# Nanobody variants against a Flavobacteriaceae YceI-like protein

The binder covers a surface of loops and an adjoining helical stretch on its target, a lipid/polyisoprenoid-binding YceI-like domain-containing protein from Flavobacteriaceae. It is a nanobody (VHH), and both chains are numbered sequentially, with no antibody numbering scheme.

Target sequence: MGELKYFIDMKTKLSLLILLFVAFAGFSQDKYKLSQDSELTITGTSTLHDWTVTASSMQGTLTYGENIVNIGLQVDASEIKSERGAAMNKKMHEALKAKQHPKIIFKFQNLTNTDGHVINGKLTIAGVEQEVELPSEVSDQDNSYRLKGNYTITLKDFGMEPPTAMFGQIVVGDEVTVNYNLVFVKE

Starting binder: EVQLVESGGGLVQPGGSLTLSCAASGFTVDRKTMAWYRQAPGKKRELVAYIMDIGITGYMDSVKGRFTISRDNAKNSVYLQMNSLRAEDTAVYYCAKLDPWDDDPEGSPDNYWGQGTLVTVSS

All structures and outcomes here are computed predictions, and none has been checked by experiment. Each mutant is built on and compared with the template, the best design up to that point.

## Y50E and W101F

Binder Y50, in CDR2, rests on target M166 and F167. Binder W101, in CDR3, lies among target S46, H49, A87, M88, A165, I170 and V172 and hydrogen-bonds to H49. The predicted interaction of the Y50E/W101F mutant is far weaker than that of the template.

No reliable pose emerges. A charge beside hydrophobic residues and a smaller ring lacking a hydrogen-bond donor could both contribute.

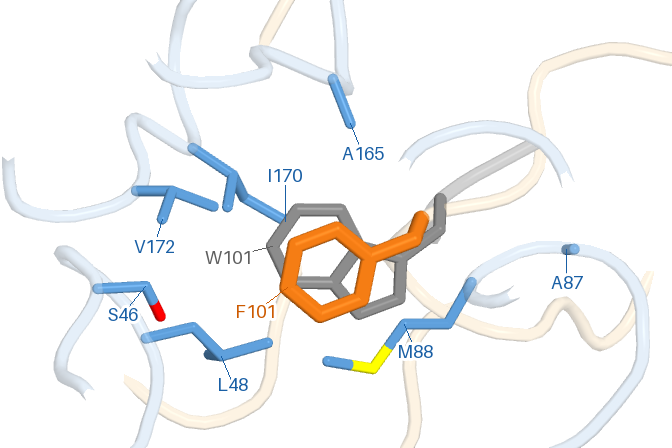
W101F near target M88, A165 and I170, with the old side chain in gray, the new one in orange and target residues in blue. Dashes in these pictures mark polar contacts in a single prediction; some don't hold up in repeat predictions, and the text doesn't count them.

## D99M and D102V

In CDR3, D99 only grazes target R84 and A87, while D102 sits against A87. With D99M and D102V introduced, predicted affinity falls.

The binder cannot be placed with confidence. The aspartates may support the loop's shape or complement nearby positive charge, but their effects are not separated.

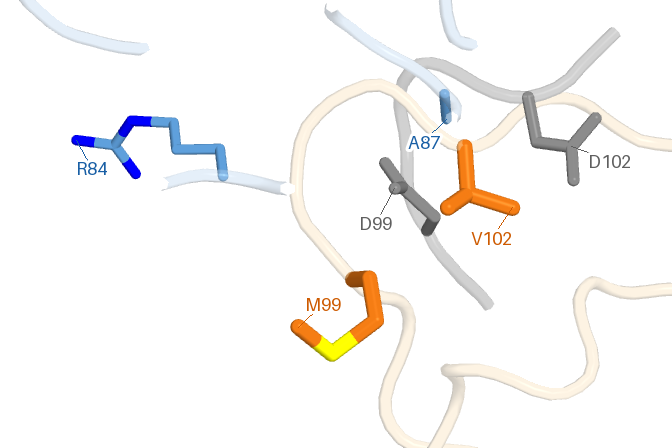
D99M and D102V beside target R84 and A87.

## I54Y and P100L

Binder I54, in CDR2, brushes target T47 and L48, and P100, in CDR3, lies against target L48 and I170. Carrying I54Y and P100L, the binder is expected to bind less readily.

Its new contacts are uncertain. Both changes add bulk near target L48, so crowding is one possible cause.

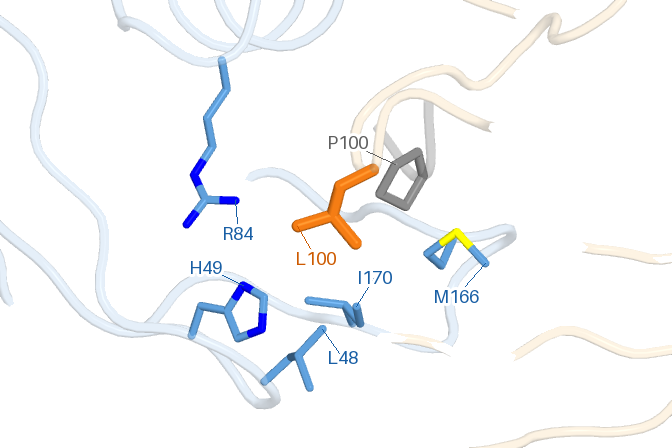
P100L with target L48, M166 and I170.

## D99Q and W101E

Binder D99 lies at the edge of target R84 and A87, while W101 fills the site around target M88, A165 and I170. If D99Q and W101E are tested together, the mutant should come out behind the template.

The model gives no dependable pose. A short, charged glutamate probably suits this largely nonpolar site poorly, although D99Q may share the cost.

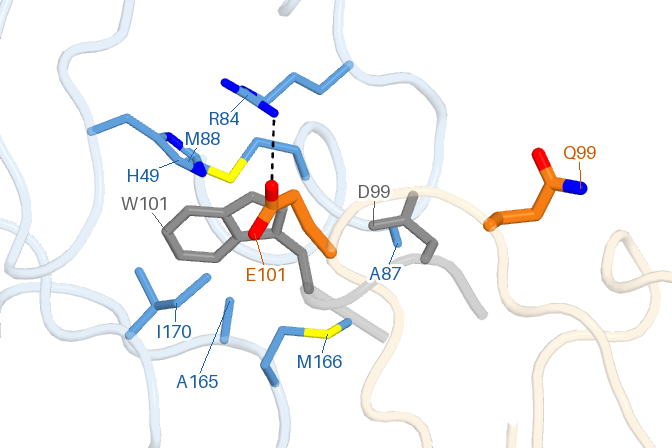
D99Q and W101E near target R84, A87, M88 and I170.

## P100A

Alanine replaces the binder proline that contacts target L48 and I170. If P100A is made, binding is predicted to stay about the same, and the template is kept.

A100 only skims target M166 and I170. Binder D53, W101 and D102 lose their packing with target L48, S46 and A87, respectively. New interactions may compensate: binder Y50 contacts and hydrogen-bonds to target Q169, and the backbones of binder D102 and target M166 form a hydrogen bond.

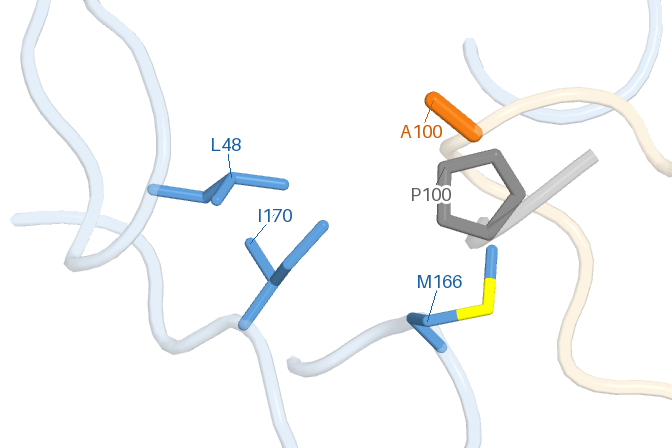
P100A beside target L48, M166 and I170.

## W101F

Binder W101, which reaches from target S46 and H49 to M88 and V172, changes alone here. Once W101F is introduced, the modelled interaction weakens.

No pose is well defined, but aromatic character alone appears insufficient, and the site probably favors the larger indole. The steeper drop with Y50E/W101F suggests that Y50E carries its own penalty.

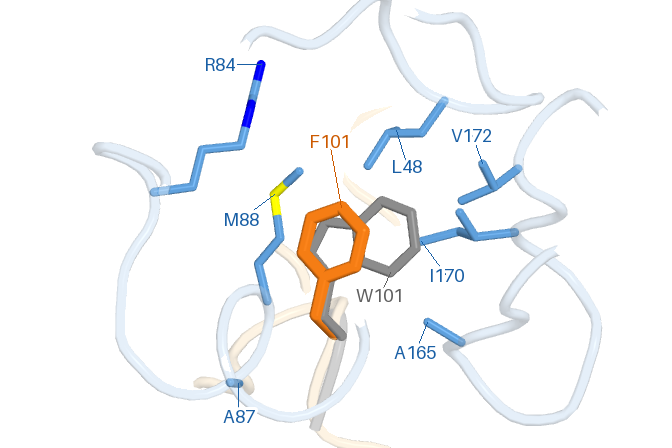
W101F among target A87, M88, A165, I170 and V172.

## W101L and D110Y

Binder W101 is embedded between the target's loops and helix, whereas D110, also in CDR3, has only glancing contact with target G85, A86 and A87. The W101L/D110Y interaction loses much of its predicted strength against the template.

The arrangement of the complex is unresolved. Leucine is hydrophobic but probably cannot cover the surface that tryptophan does, and the share due to D110Y is unknown.

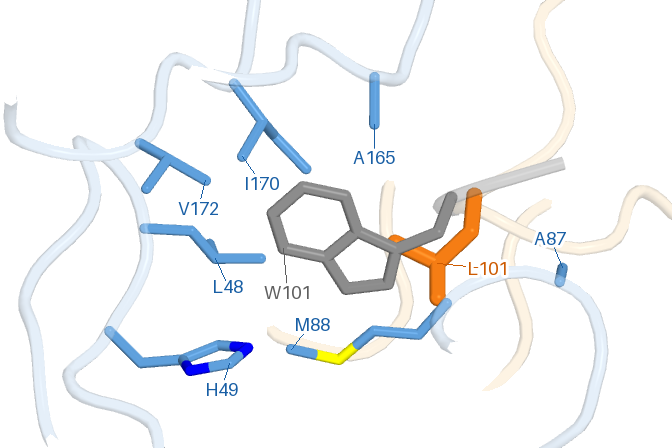
W101L near target H49, M88, A165 and I170.

## T33L and D99Y

Binder T33, in CDR1, contacts target M166, and D99 lightly touches target R84 and A87. With T33L and D99Y introduced, computed affinity drops.

No trustworthy contacts can be assigned. Either larger side chain might obstruct the fit. Every mutant replacing D99 fares worse, but each also carries another change.

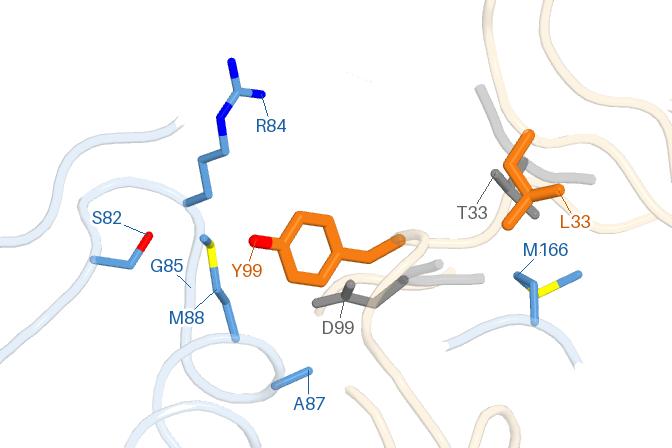
T33L and D99Y with target R84, A87 and M166.

## W101S and D110T

Small polar residues replace binder W101, which contacts target M88, I170 and their neighbors, and D110, on the fringe of target G85 to A87. With W101S and D110T, the binder is predicted to bind far less readily.

It finds no convincing pose. Serine would probably leave most of the tryptophan site empty, though D110T may also matter.

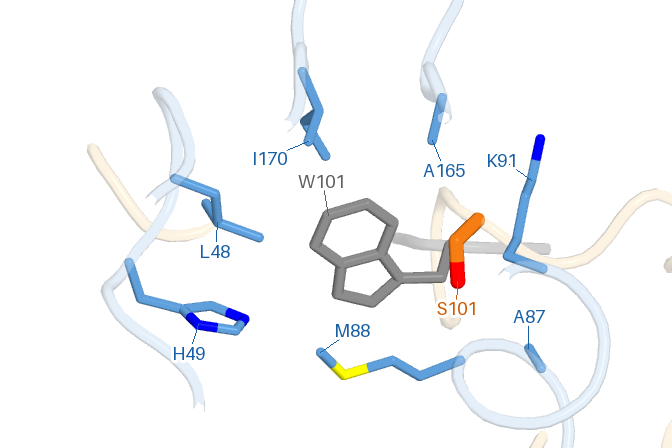
W101S laid onto the template's pose, with target H49, M88, A165 and I170.

## Y50T and M52F

In CDR2, Y50 covers target M166 and F167, and M52 meets target M166, Q169 and I170. If Y50T and M52F are tested, the mutant should come out ahead of the template. Both changes are carried forward.

T50 keeps contact with target M166, while F52 retains the methionine's partners and adds target L48. Binder framework residue L47 now reaches target M166, and binder I54 settles against target L48. Binder D53 trades its L48 contact for a hydrogen bond to target H49, which binder W101 no longer touches. A rigid ring may bridge the target's hydrophobic loops better, perhaps using room freed by threonine, but neither change is isolated.

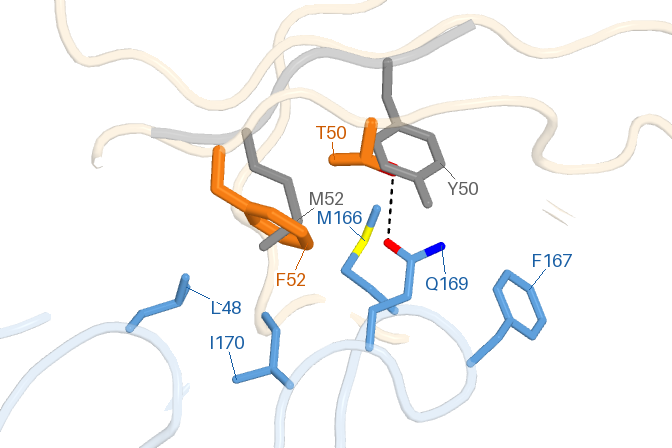
Y50T and M52F against target L48, M166, F167, Q169 and I170.

## P105V

Binder P105, in CDR3, has no persistent contact with the target. If P105V is made, binding is expected to be essentially unaffected, and the change is not retained.

V105 also makes no lasting contact, which may explain the tolerance. Elsewhere, binder M60 gains contact with target F167, and binder P100 loses target L48.

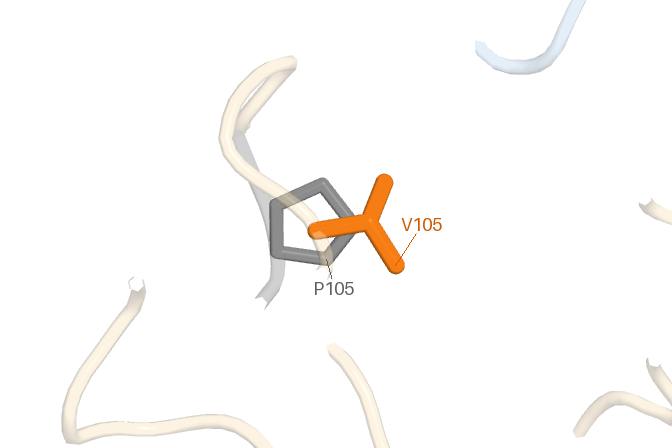
P105V, with no target residue close enough to be drawn.

## P100Y

In the current template, binder P100 is tucked against target L48, M166 and I170. Once P100Y is introduced, the predicted interaction weakens sharply.

No reliable pose remains. Because alanine is tolerated on the earlier template, excess bulk is a likelier cause than loss of proline's rigidity. The mutant containing P100L fits this reading.

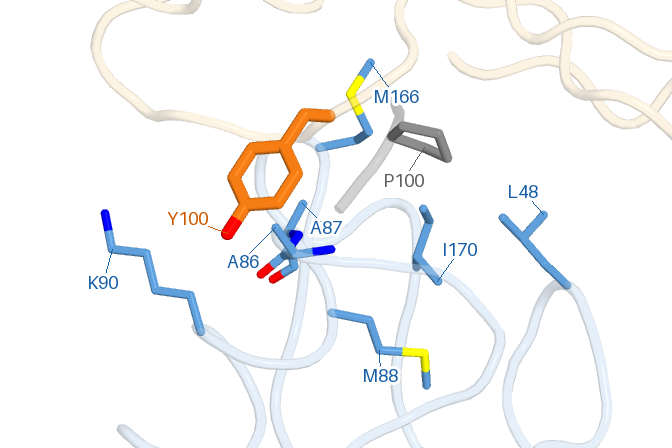
P100Y laid onto the template's pose, with target L48, A87, M88, M166 and I170.

## K32N and L98I

Binder K32, in CDR1, does not consistently reach the target, and L98, in CDR3, contacts target M166. The K32N/L98I interaction gains predicted strength over the template, and both changes are kept.

N32 likewise has no stable partner, and I98 still meets M166. Binder W101 gains target T164, while binder F52 loses target Q169 and binder P100 loses target M166. These shifts do not clearly explain the gain or show which change produces it.

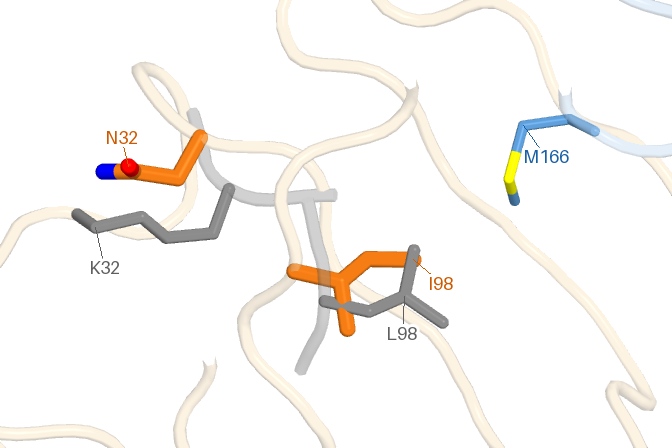
K32N and L98I with target M166.

## F52S and W101L

Binder F52 spans target L48, M166 and I170, and W101 now contacts target S46, M88, T164, A165, I170 and V172. With F52S and W101L introduced, predicted affinity falls steeply.

S52 keeps only M166, and L101 contacts the target helix at A87, M88 and K91 while losing the loops. Binder L47 and I98 lose target M166, and P100 loses target I170. Gains elsewhere, including a salt bridge from binder D103 to target K90, apparently cannot replace the lost hydrophobic packing.

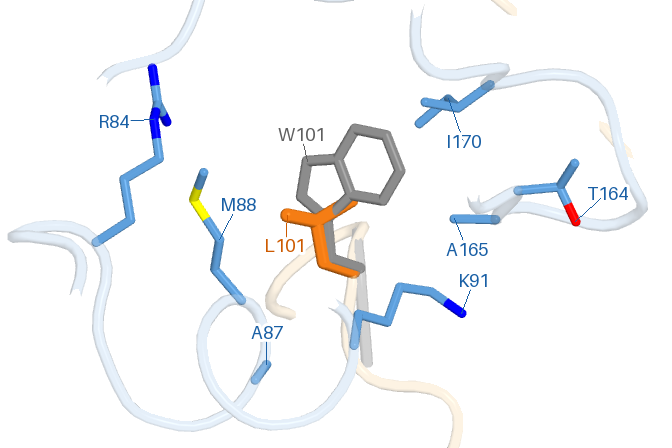
W101L near target A87, M88, K91 and I170.

## F52N and W101V

The same binder aromatics, which both touch target I170, become asparagine and valine. Bearing F52N and W101V, the binder is expected to engage the target far less readily.

Its placement is uncertain. Both replacements are smaller and asparagine is polar, so lost nonpolar surface is again the likely cause.

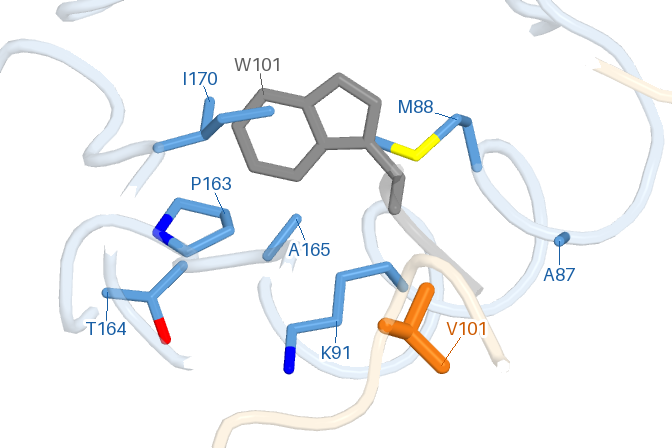
W101V with target A87, M88, T164, A165 and I170.

## I54L

Binder I54 rests against target L48, and leucine offers the same volume with different branching. If I54L is tested, it should rank behind the template.

L54 only grazes L48. The hydrogen bond from binder D53 to target H49 disappears, as does the contact of binder W101 with target T164. Isoleucine's branch near the backbone may both fit L48 and help position the neighboring aspartate.

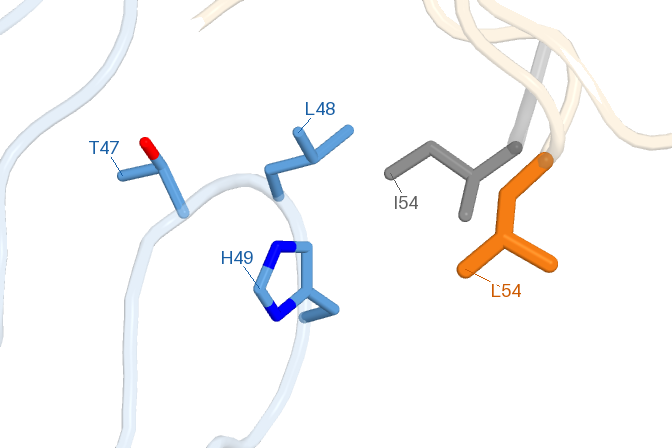
I54L beside target T47, L48 and H49.

## F52Y

Tyrosine adds a hydroxyl to the binder ring that lies across target L48, M166 and I170. If F52Y is made, binding is predicted to improve, and the change is kept.

Y52 preserves that packing and hydrogen-bonds to target Q169. Binder P100 regains target M166, while binder W101 loses target T164. The gain probably comes from adding a polar interaction without giving up hydrophobic contact.

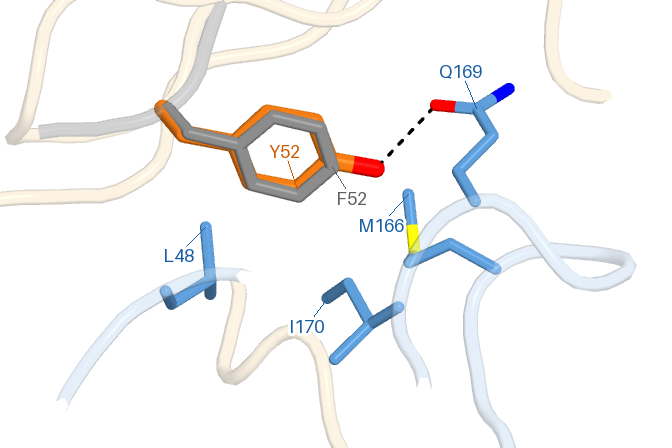
F52Y with target L48, M166, Q169 and I170.

## K32N, Y50T, M52Y and L98I together

The best design overall carries these four changes from the starting binder and is predicted to bind far better, with a confidently modelled interface.

Final binder: EVQLVESGGGLVQPGGSLTLSCAASGFTVDRNTMAWYRQAPGKKRELVATIYDIGITGYMDSVKGRFTISRDNAKNSVYLQMNSLRAEDTAVYYCAKIDPWDDDPEGSPDNYWGQGTLVTVSS

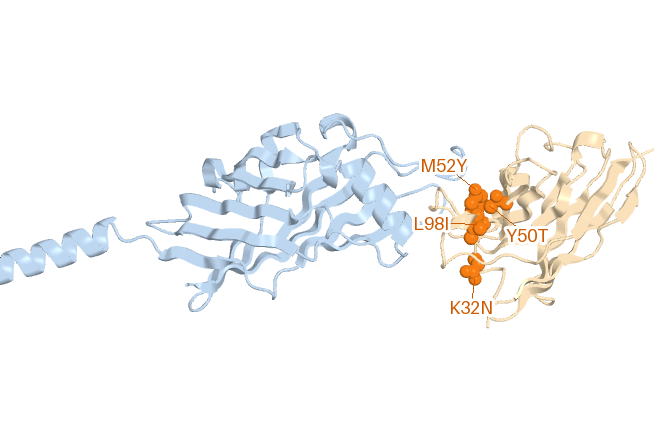
The final complex, with the target in pale blue, the binder in pale orange and the side chains that differ from the start as orange spheres.

The predictions favor large aromatic side chains at binder positions 101 and 52. Tryptophan at 101 covers target S46, A87, M88, A165, I170 and V172, and even phenylalanine falls short. Tyrosine at 52 spans target L48, M166 and I170 while hydrogen-bonding to Q169. Around them, binder L47, T50, I98 and P100 surround target M166, and isoleucine at 54 suits target L48 better than leucine. Binder D53 hydrogen-bonds to target H49, and binder D103 forms a salt bridge with target K91 while lying near the like-charged E94, although neither aspartate is varied.

The predictions argue against shrinking W101 or placing a bulky residue at binder position 100. Less certainly, because the evidence comes from paired changes, they also disfavor glutamate at 50, small polar residues at 52 and replacement of D99.